The starting design is a nanobody of 112 residues that sits against a mostly helical patch of phosphoglycolate phosphatase from a Rhodospirillaceae bacterium, touching it with all three CDR loops and part of the framework. Every structure and effect on binding described here is a computed estimate, presumably reasonable but never measured.

Target sequence: MIWITWTILVGNNLKRPPAVLFDWDDTLIDNWESIHSALNKTLTAMGHETWPIERTRKQVRQSMRNSFPQLFGDKWETAADIFYDHIKADHLQTLKRLPHAREILVTLNDFGLPVGIVSNKTGYLLRAEVAYLGWDNFFTAIVGAGDAAQDKPEPDPIYLCLNGSGIDSNESGWPHVWFVGDAPSDLECANKAGVTSVLLCKKPYPVEEFGDLEPKIHVENLKSLESLFMNLKQTLLN

Starting design: EVQLVESGGGLVQAGGSLRLSCVASGITIDNGPHAWYRQPPGNERDWVATIEGKHTVYADSVKGRFTVSRDNAKNTLYLQMNSLEPEDTATYYCWDFQRQIWGQGTLVTVSS

Co-folded model of the target and the binder:
Amino acid sequence: MIWITWTILVGNNLKRPPAVLFDWDDTLIDNWESIHSALNKTLTAMGHETWPIERTRKQVRQSMRNSFPQLFGDKWETAADIFYDHIKADHLQTLKRLPHAREILVTLNDFGLPVGIVSNKTGYLLRAEVAYLGWDNFFTAIVGAGDAAQDKPEPDPIYLCLNGSGIDSNESGWPHVWFVGDAPSDLECANKAGVTSVLLCKKPYPVEEFGDLEPKIHVENLKSLESLFMNLKQTLLN
Amino acid sequence: EVQLVESGGGLVQAGGSLRLSCVASGITIDNGPHAWYRQPPGNERDWVATIEGKHTVYADSVKGRFTVSRDNAKNTLYLQMNSLEPEDTATYYCWDFQRQIWGQGTLVTVSS
Repeated sequence: MIWITWTILVGNNLKRPPAVLFDWDDTLIDNWESIHSALNKTLTAMGHETWPIERTRKQVRQSMRNSFPQLFGDKWETAADIFYDHIKADHLQTLKRLPHAREILVTLNDFGLPVGIVSNKTGYLLRAEVAYLGWDNFFTAIVGAGDAAQDKPEPDPIYLCLNGSGIDSNESGWPHVWFVGDAPSDLECANKAGVTSVLLCKKPYPVEEFGDLEPKIHVENLKSLESLFMNLKQTLLN
Repeated sequence: EVQLVESGGGLVQAGGSLRLSCVASGITIDNGPHAWYRQPPGNERDWVATIEGKHTVYADSVKGRFTVSRDNAKNTLYLQMNSLEPEDTATYYCWDFQRQIWGQGTLVTVSS
């Protein structure tokens, strides 16, 4: 199912993007098993109650440097060290591709499009996961937490991906780039950067969760996103 | 011209050690992200290790036996391989994430 906002479709102006940027967790891969395990070990070590996985999936959306101070107060750096020790031990062993993730990357690569990652996963962990999957050649930029001056929802990681891409930062370039994600921070990041926000979500637009962060494009899954891309006319690039 | 050139491969008996080098030219290997891969004969390229700044991550099959390191003064990435097994036989490649370039590879053969 594809939900496209009326504004995008009215002028018959929707064209293939000059580049596609993706979030990582819940967009191309699923690694909530290791995130959840590491978080619960951290919560236990810090004297907190553990969480069911459903809560972890809903509430762990920010980078650690942005979220842990709220969870652990002034001890948050100690908690971060504990979390990193656990996640490094097993994050590759539990890493799962989402359906159609490799297939859409192959398709975009075959069209010669620049493809990037913008993630709140710590940069060196993100790059190790890309390398483990053998997906290095799909991406022209791999930007994780700590790589840019600020993390999502600030636009800095998108700027870092697009600088040096050959795509103009003016009205003819960056606004047509797709940033594909599943969370409010992804939509906010895309909006602040002035790129096209693409929401991956199986439900109709969830107003309670996203508020007025309306995406330009909403698709239920990566297969639907690929279908949309294939059906659009080619964009003339710089 | 930007290049990565691997060296140090050869024939070694099981249980032995080798040290591979990856020398960069046309770029500086600073604290930037790099990786080692290997391609066993007749197989696809497999990830071995990643280094970025002080952080290293290893494939399970090489943990405790291989160590990746960097010497910025020599613009060189290293892979120290200890306790080699016949299954480690492969062509070893280095990879630069930022430039998206591969080296030419260096062959390691581990005999029983």

Residues are numbered sequentially along each chain, without an antibody numbering scheme. The binder's Pro33, Glu52 and Phe97 gather around target Arg127, with Glu52 forming a salt bridge. Binder Tyr37 and Trp95 hydrogen-bond to target Asp136, while binder Trp47 lies against target Leu92, Ala131 and Tyr132. Each trial modifies the best design so far, called the template, and is compared with it.

Trial 1 combines Thr50Ile in CDR2 with Trp95Lys in CDR3. Thr50 only grazes target Ala128 and Ala131, whereas Trp95 both rests on and bonds to target Asp136. What the pair does, in essence, is leave predicted binding as it was. Ile50 packs against target Arg127 and Ala128, Lys95 forms a salt bridge with Asp136, and binder Glu52 bonds to the backbone of target Tyr124. However, binder Tyr37 and Gln100 lose hydrogen bonds to the target backbone, so gains and losses may cancel. Neither substitution is kept.

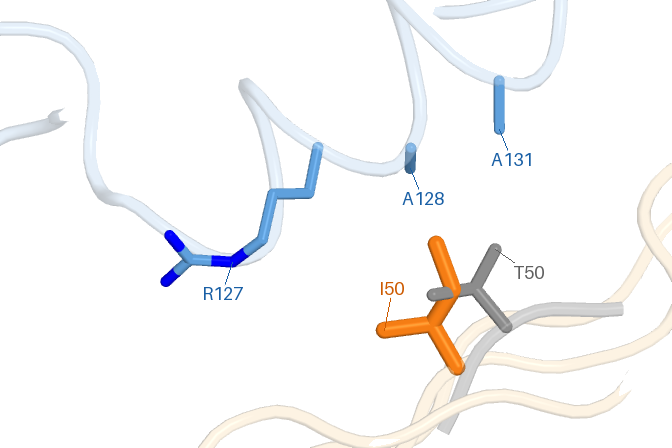
Thr50Ile beside target Arg127, Ala128 and Ala131, with the old side chain in gray, the new one in orange and target residues in blue. Dashes in these pictures mark polar contacts in a single prediction; the discussion ignores those that don't recur across predictions.

Trial 2 pairs Thr50Ile with Val57Ser, also in CDR2. Val57 rests on target Ala128, which Thr50 just brushes. If these substitutions are made together, predicted binding goes up. Ile50 again meets target Arg127 and Ala128, Ser57 only skims Leu92 and Ala128, and binder Tyr37 loses its hold on target Ala131. Isoleucine may cover the helix better than threonine, but this comparison cannot divide the credit. The double variant becomes the template.

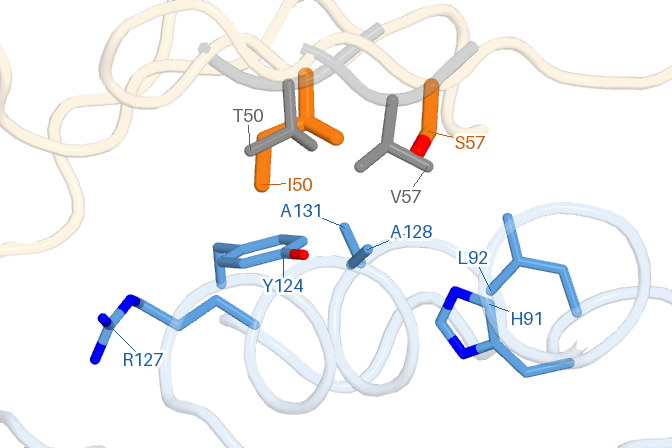
Val57Ser and Thr50Ile among target His91, Leu92, Tyr124, Arg127, Ala128 and Ala131.

Trial 3 makes Ser57Val, restoring valine where serine lightly touches target Leu92 and Ala128. The computed verdict is a severely impaired binder, for which no reliable placement on the target emerges. Ser57 therefore matters in this template and is retained. Its sparse contacts do not explain why, and a simple clash between Val57 and Ile50 is doubtful, since they coexist in trial 1.

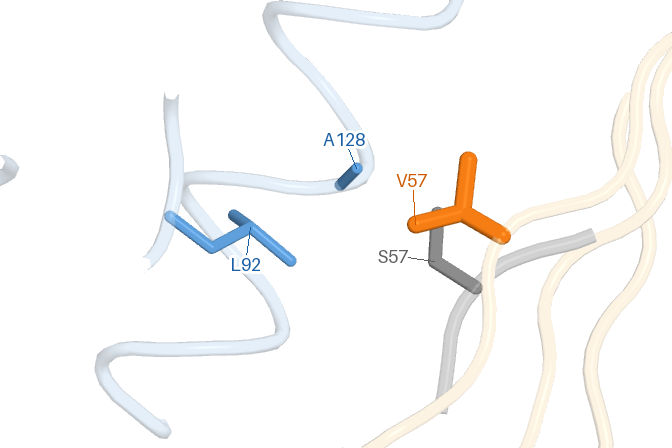
Ser57Val next to target Leu92 and Ala128.

Trial 4 introduces Pro33Gln in CDR1, where the proline lies against target Arg127. In the prediction, this substitution appears to compromise binding greatly. The bound arrangement is too uncertain for new contacts to be assigned. Proline restricts the backbone and offers a compact nonpolar surface, and a flexible, polar glutamine plausibly gives up both advantages. The template keeps Pro33.

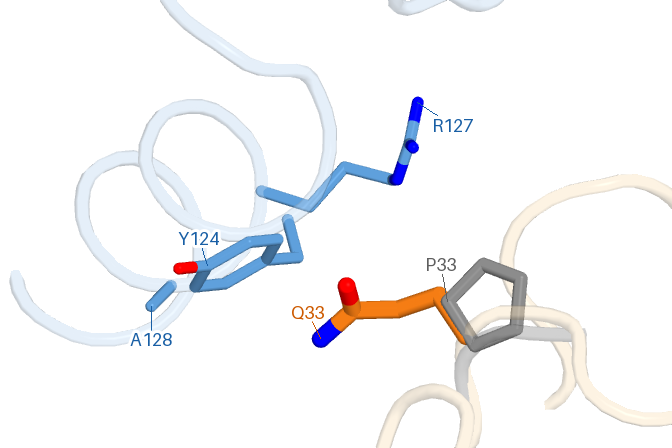
Pro33Gln laid onto the template's pose, near target Tyr124, Arg127 and Ala128.

Trial 5 joins Pro33Glu to Phe97Ser in CDR3. In the template, Pro33 contacts target Arg127, and Phe97 contacts target Asp136 and Ile142. With the binder so modified, its expected affinity falls sharply, and again no dependable complex results. A glutamate near an arginine looks attractive on paper, but losing the proline may be costly, as in trial 4. Removing the phenyl ring could also contribute. Both substitutions are discarded.

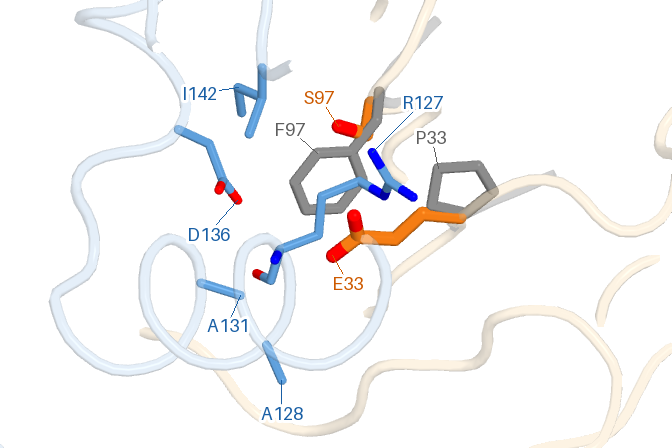
Phe97Ser and Pro33Glu overlaid on the template's pose, with target Arg127, Ala128, Ala131, Asp136 and Ile142.

Trial 6 makes Phe97Gln alone, replacing the ring that leans on target Asp136 and Ile142. What this substitution does is boost predicted binding. Gln97 preserves the contact with Ile142, lies along target Arg127 and hydrogen-bonds to Asp136. The likely reason is that this patch mixes charged and nonpolar groups: glutamine's methylenes can still pack, while its amide gives the carboxylate a partner that phenylalanine cannot. Gln97 enters the template.

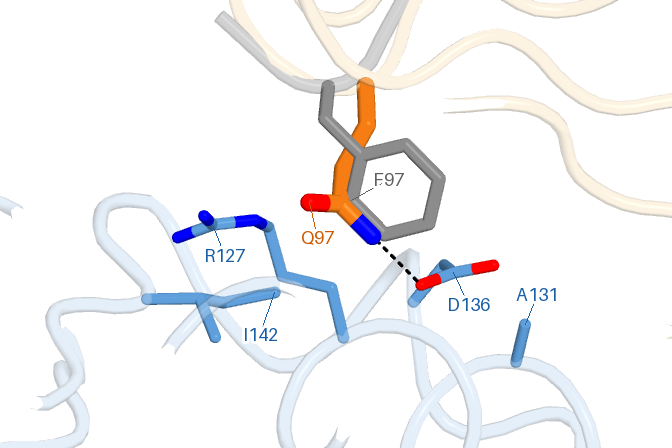
Phe97Gln amid target Arg127, Ala131, Asp136 and Ile142.

Trial 7 combines His55Ile in CDR2 with Gln97Tyr. His55 sits against target Tyr124, and Gln97 touches target Arg127, Asp136 and Ile142. If both changes are made, modelled binding goes far down. Yet Ile55 still meets Tyr124, and Tyr97 keeps the glutamine's partners, including the hydrogen bond to Asp136. Binder Gln100 trades its bond to the backbone of target Phe139 for contact with Thr140. These modest shifts hardly account for so large a loss, and neither substitution can be blamed alone. The template is unchanged.

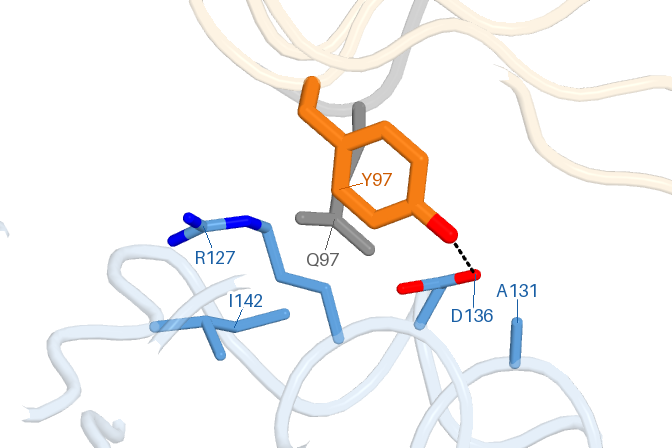
Gln97Tyr with target Arg127, Ala131, Asp136 and Ile142.

Trial 8 makes Trp95Lys by itself, at a tryptophan that now simply rests on target Asp136. The predicted verdict is a roughly equivalent binder. Lys95 forms a salt bridge with Asp136 and a hydrogen bond with target Asn137, and binder Asp60 engages target Tyr132. Meanwhile, the binder loses the packing of Trp47 on target Leu92 and of Gln97 on Ile142, along with the bond from Gln100 to Phe139. These losses, and the cost of stripping water from charged groups, may offset the new ion pair. Trp95 stays in the template.

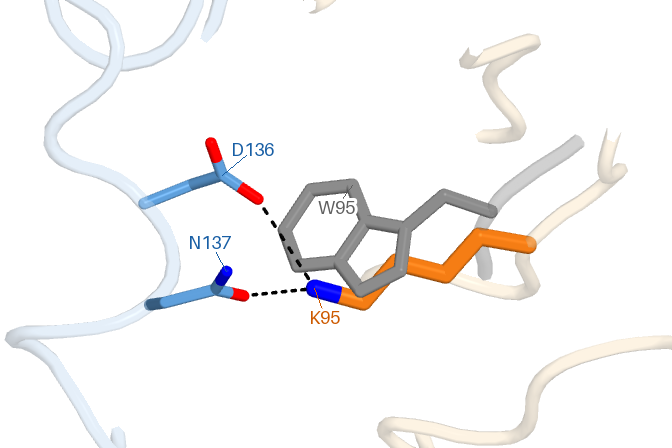
Trp95Lys facing target Asp136 and Asn137.

Trial 9 introduces Tyr58Thr in CDR2, where the tyrosine makes glancing contact with target Leu92. By computation, the substitution appears to be about neutral. Thr58 has no persistent contact with the target, which suggests that this position lies at the margin of the interface and contributes little with either side chain. The change is not carried forward.

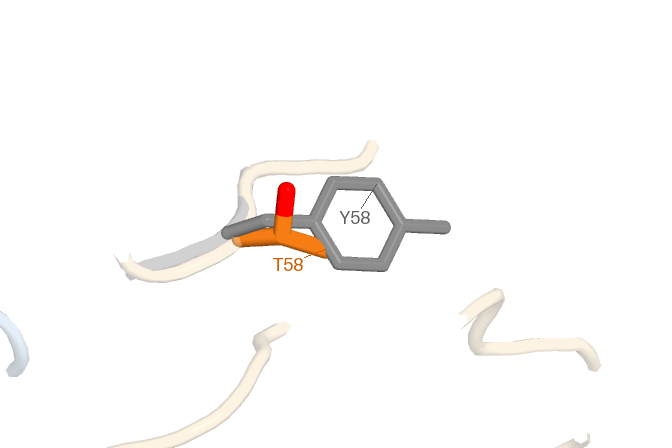
Tyr58Thr, with no target residue close enough to be drawn.

Trial 10 couples Pro33Tyr with Gln100Arg in CDR3. Pro33 abuts target Arg127, and Gln100 hydrogen-bonds to the backbone of target Phe139. Through these substitutions, the binder's predicted affinity falls steeply. Tyr33 nevertheless retains Arg127 and bonds to target Asp136, while Arg100 bonds to the target backbone at Asn137 and Phe139 and touches Thr140. The richer contacts do not explain the result. Loss of the proline is a reasonable suspect, being shared with trials 4 and 5, although the arginine cannot be cleared. Neither change is adopted.

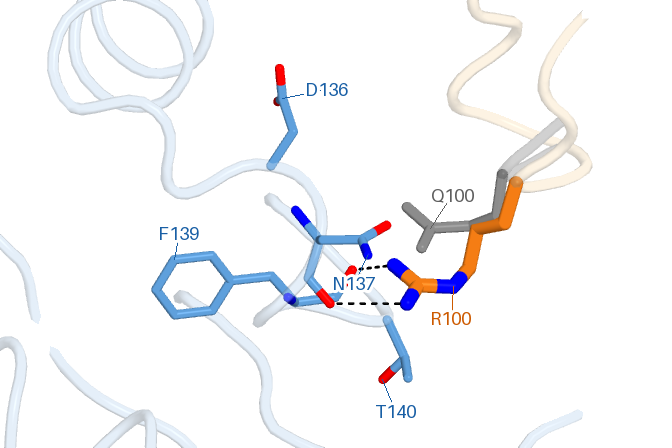
Gln100Arg alongside target Asp136, Asn137, Phe139 and Thr140.

Trial 11 makes Glu52Tyr in CDR2. The glutamate packs against target Tyr124 and Arg127 and forms a salt bridge with the latter. What the substitution does is reduce predicted binding drastically, leaving no trustworthy picture of the complex. Tyrosine is neutral and bulky, so it probably deprives Arg127 of its countercharge and may also crowd the helix. Glu52 is retained.

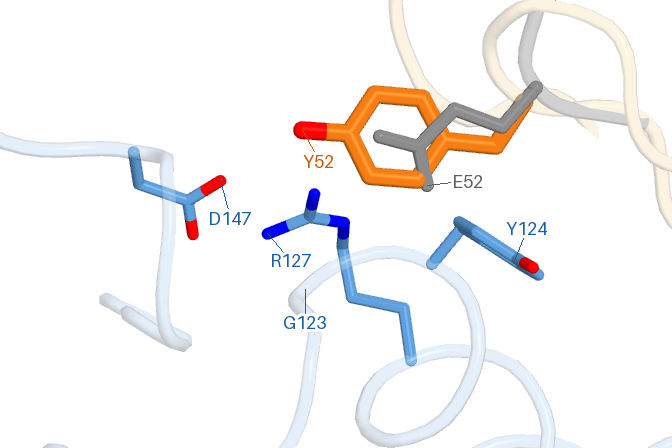
Glu52Tyr superimposed on the template's pose, with target Gly123, Tyr124, Arg127 and Asp147.

Trial 12 makes Trp95Leu, replacing the indole that lies on target Asp136. If leucine is placed here, expected binding goes up. Leu95 still packs against Asp136, and the new interactions arise around it: binder Tyr37, Gln97 and Gln98 gain hydrogen bonds to the target backbone at Ala131, Arg127 and Ile142, respectively, while binder Gln100 releases Phe139. A compact nonpolar side chain may let its neighbors settle against the target in a way that neither bulky tryptophan nor charged lysine does. Leu95 joins the template.

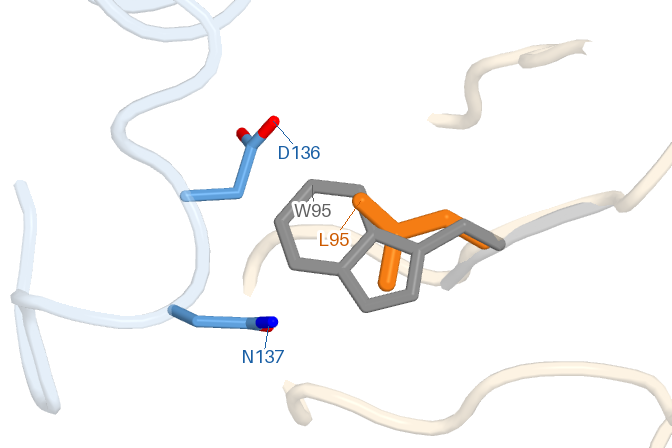
Trp95Leu beside target Asp136 and Asn137.

Trial 13 introduces Ser57Tyr at the serine that skims target Leu92 and Ala128. The computed verdict on this variant is a comparable binder. Tyr57 covers both residues and also packs against and hydrogen-bonds to target His91. Binder Tyr37, Gln97 and Gln100 gain packing, but Gln98 and Gln100 lose bonds to the target backbone at Ile142 and Asp136, perhaps cancelling the benefit. Since a large ring is tolerated, size alone is unlikely to explain the earlier result with valine. The template keeps Ser57.

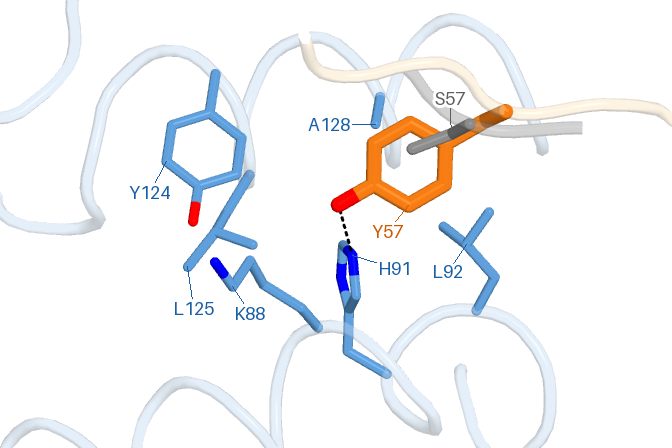
Ser57Tyr among target Lys88, His91, Leu92, Tyr124, Leu125 and Ala128.

Trial 14 makes Gln100Asn, shortening a side chain that now hydrogen-bonds to the backbone of target Asp136. The substitution appears to have little effect on predicted binding. Asn100 only brushes target Asp136 and Asn137, and binder Gln98 loses its bond to target Ile142. These particular hydrogen bonds therefore seem to add little. Gln100 remains.

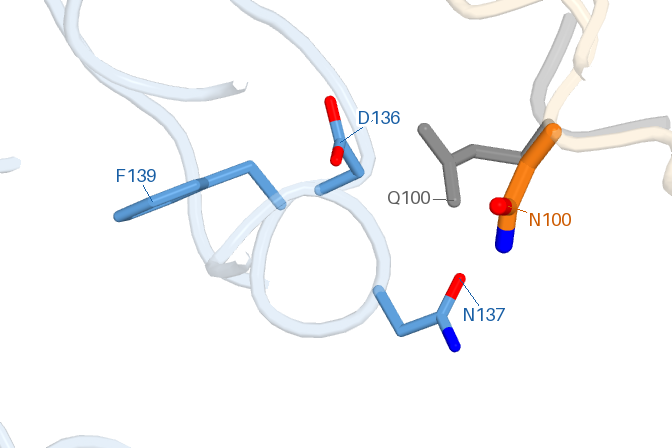
Gln100Asn near target Asp136, Asn137 and Phe139.

The best design overall is the template from trial 12, carrying Thr50Ile, Val57Ser, Trp95Leu and Phe97Gln. It is predicted to bind far better than the starting design, and its interface is modelled with confidence.

Final design: EVQLVESGGGLVQAGGSLRLSCVASGITIDNGPHAWYRQPPGNERDWVAIIEGKHTSYADSVKGRFTVSRDNAKNTLYLQMNSLEPEDTATYYCLDQQRQIWGQGTLVTVSS

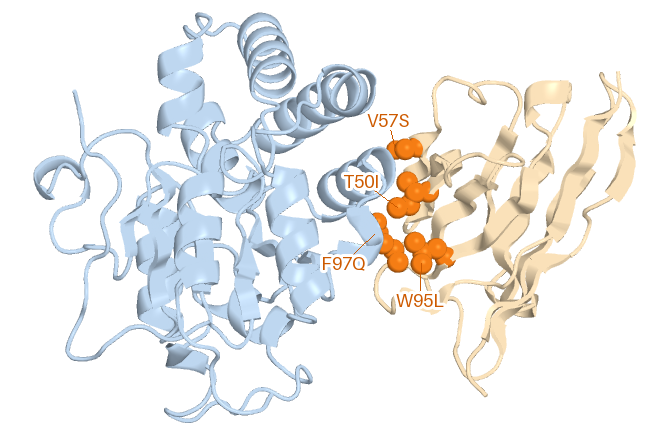
The whole final complex, with the target in pale blue, the binder in pale orange and the side chains that differ from the start as orange spheres.

Against this target, the predictions favor a binder organized around target Arg127 and Asp136. The arginine is best met by a rigid proline at binder position 33, an acidic glutamate at 52 and a glutamine at 97, which also reaches Asp136 and Ile142. Beside the aspartate, a medium-sized nonpolar leucine at binder position 95 is preferred to tryptophan, whereas a complementary lysine brings no net gain. Near target Ala128, the favored combination is binder Ile50 with Ser57, and tyrosine is acceptable at 57. The binder's framework supplies further contacts through Tyr37, Trp47 and Trp102, although no trial tests them, and positions 58 and 100 tolerate the smaller polar residues tried.

The predictions disfavor replacing binder Pro33, exchanging Glu52 for tyrosine, restoring Val57 alone beside Ile50, and combining Ile55 with Tyr97. They also caution against judging a substitution by the contacts it adds, because a new interaction at one position often comes with a loss at another.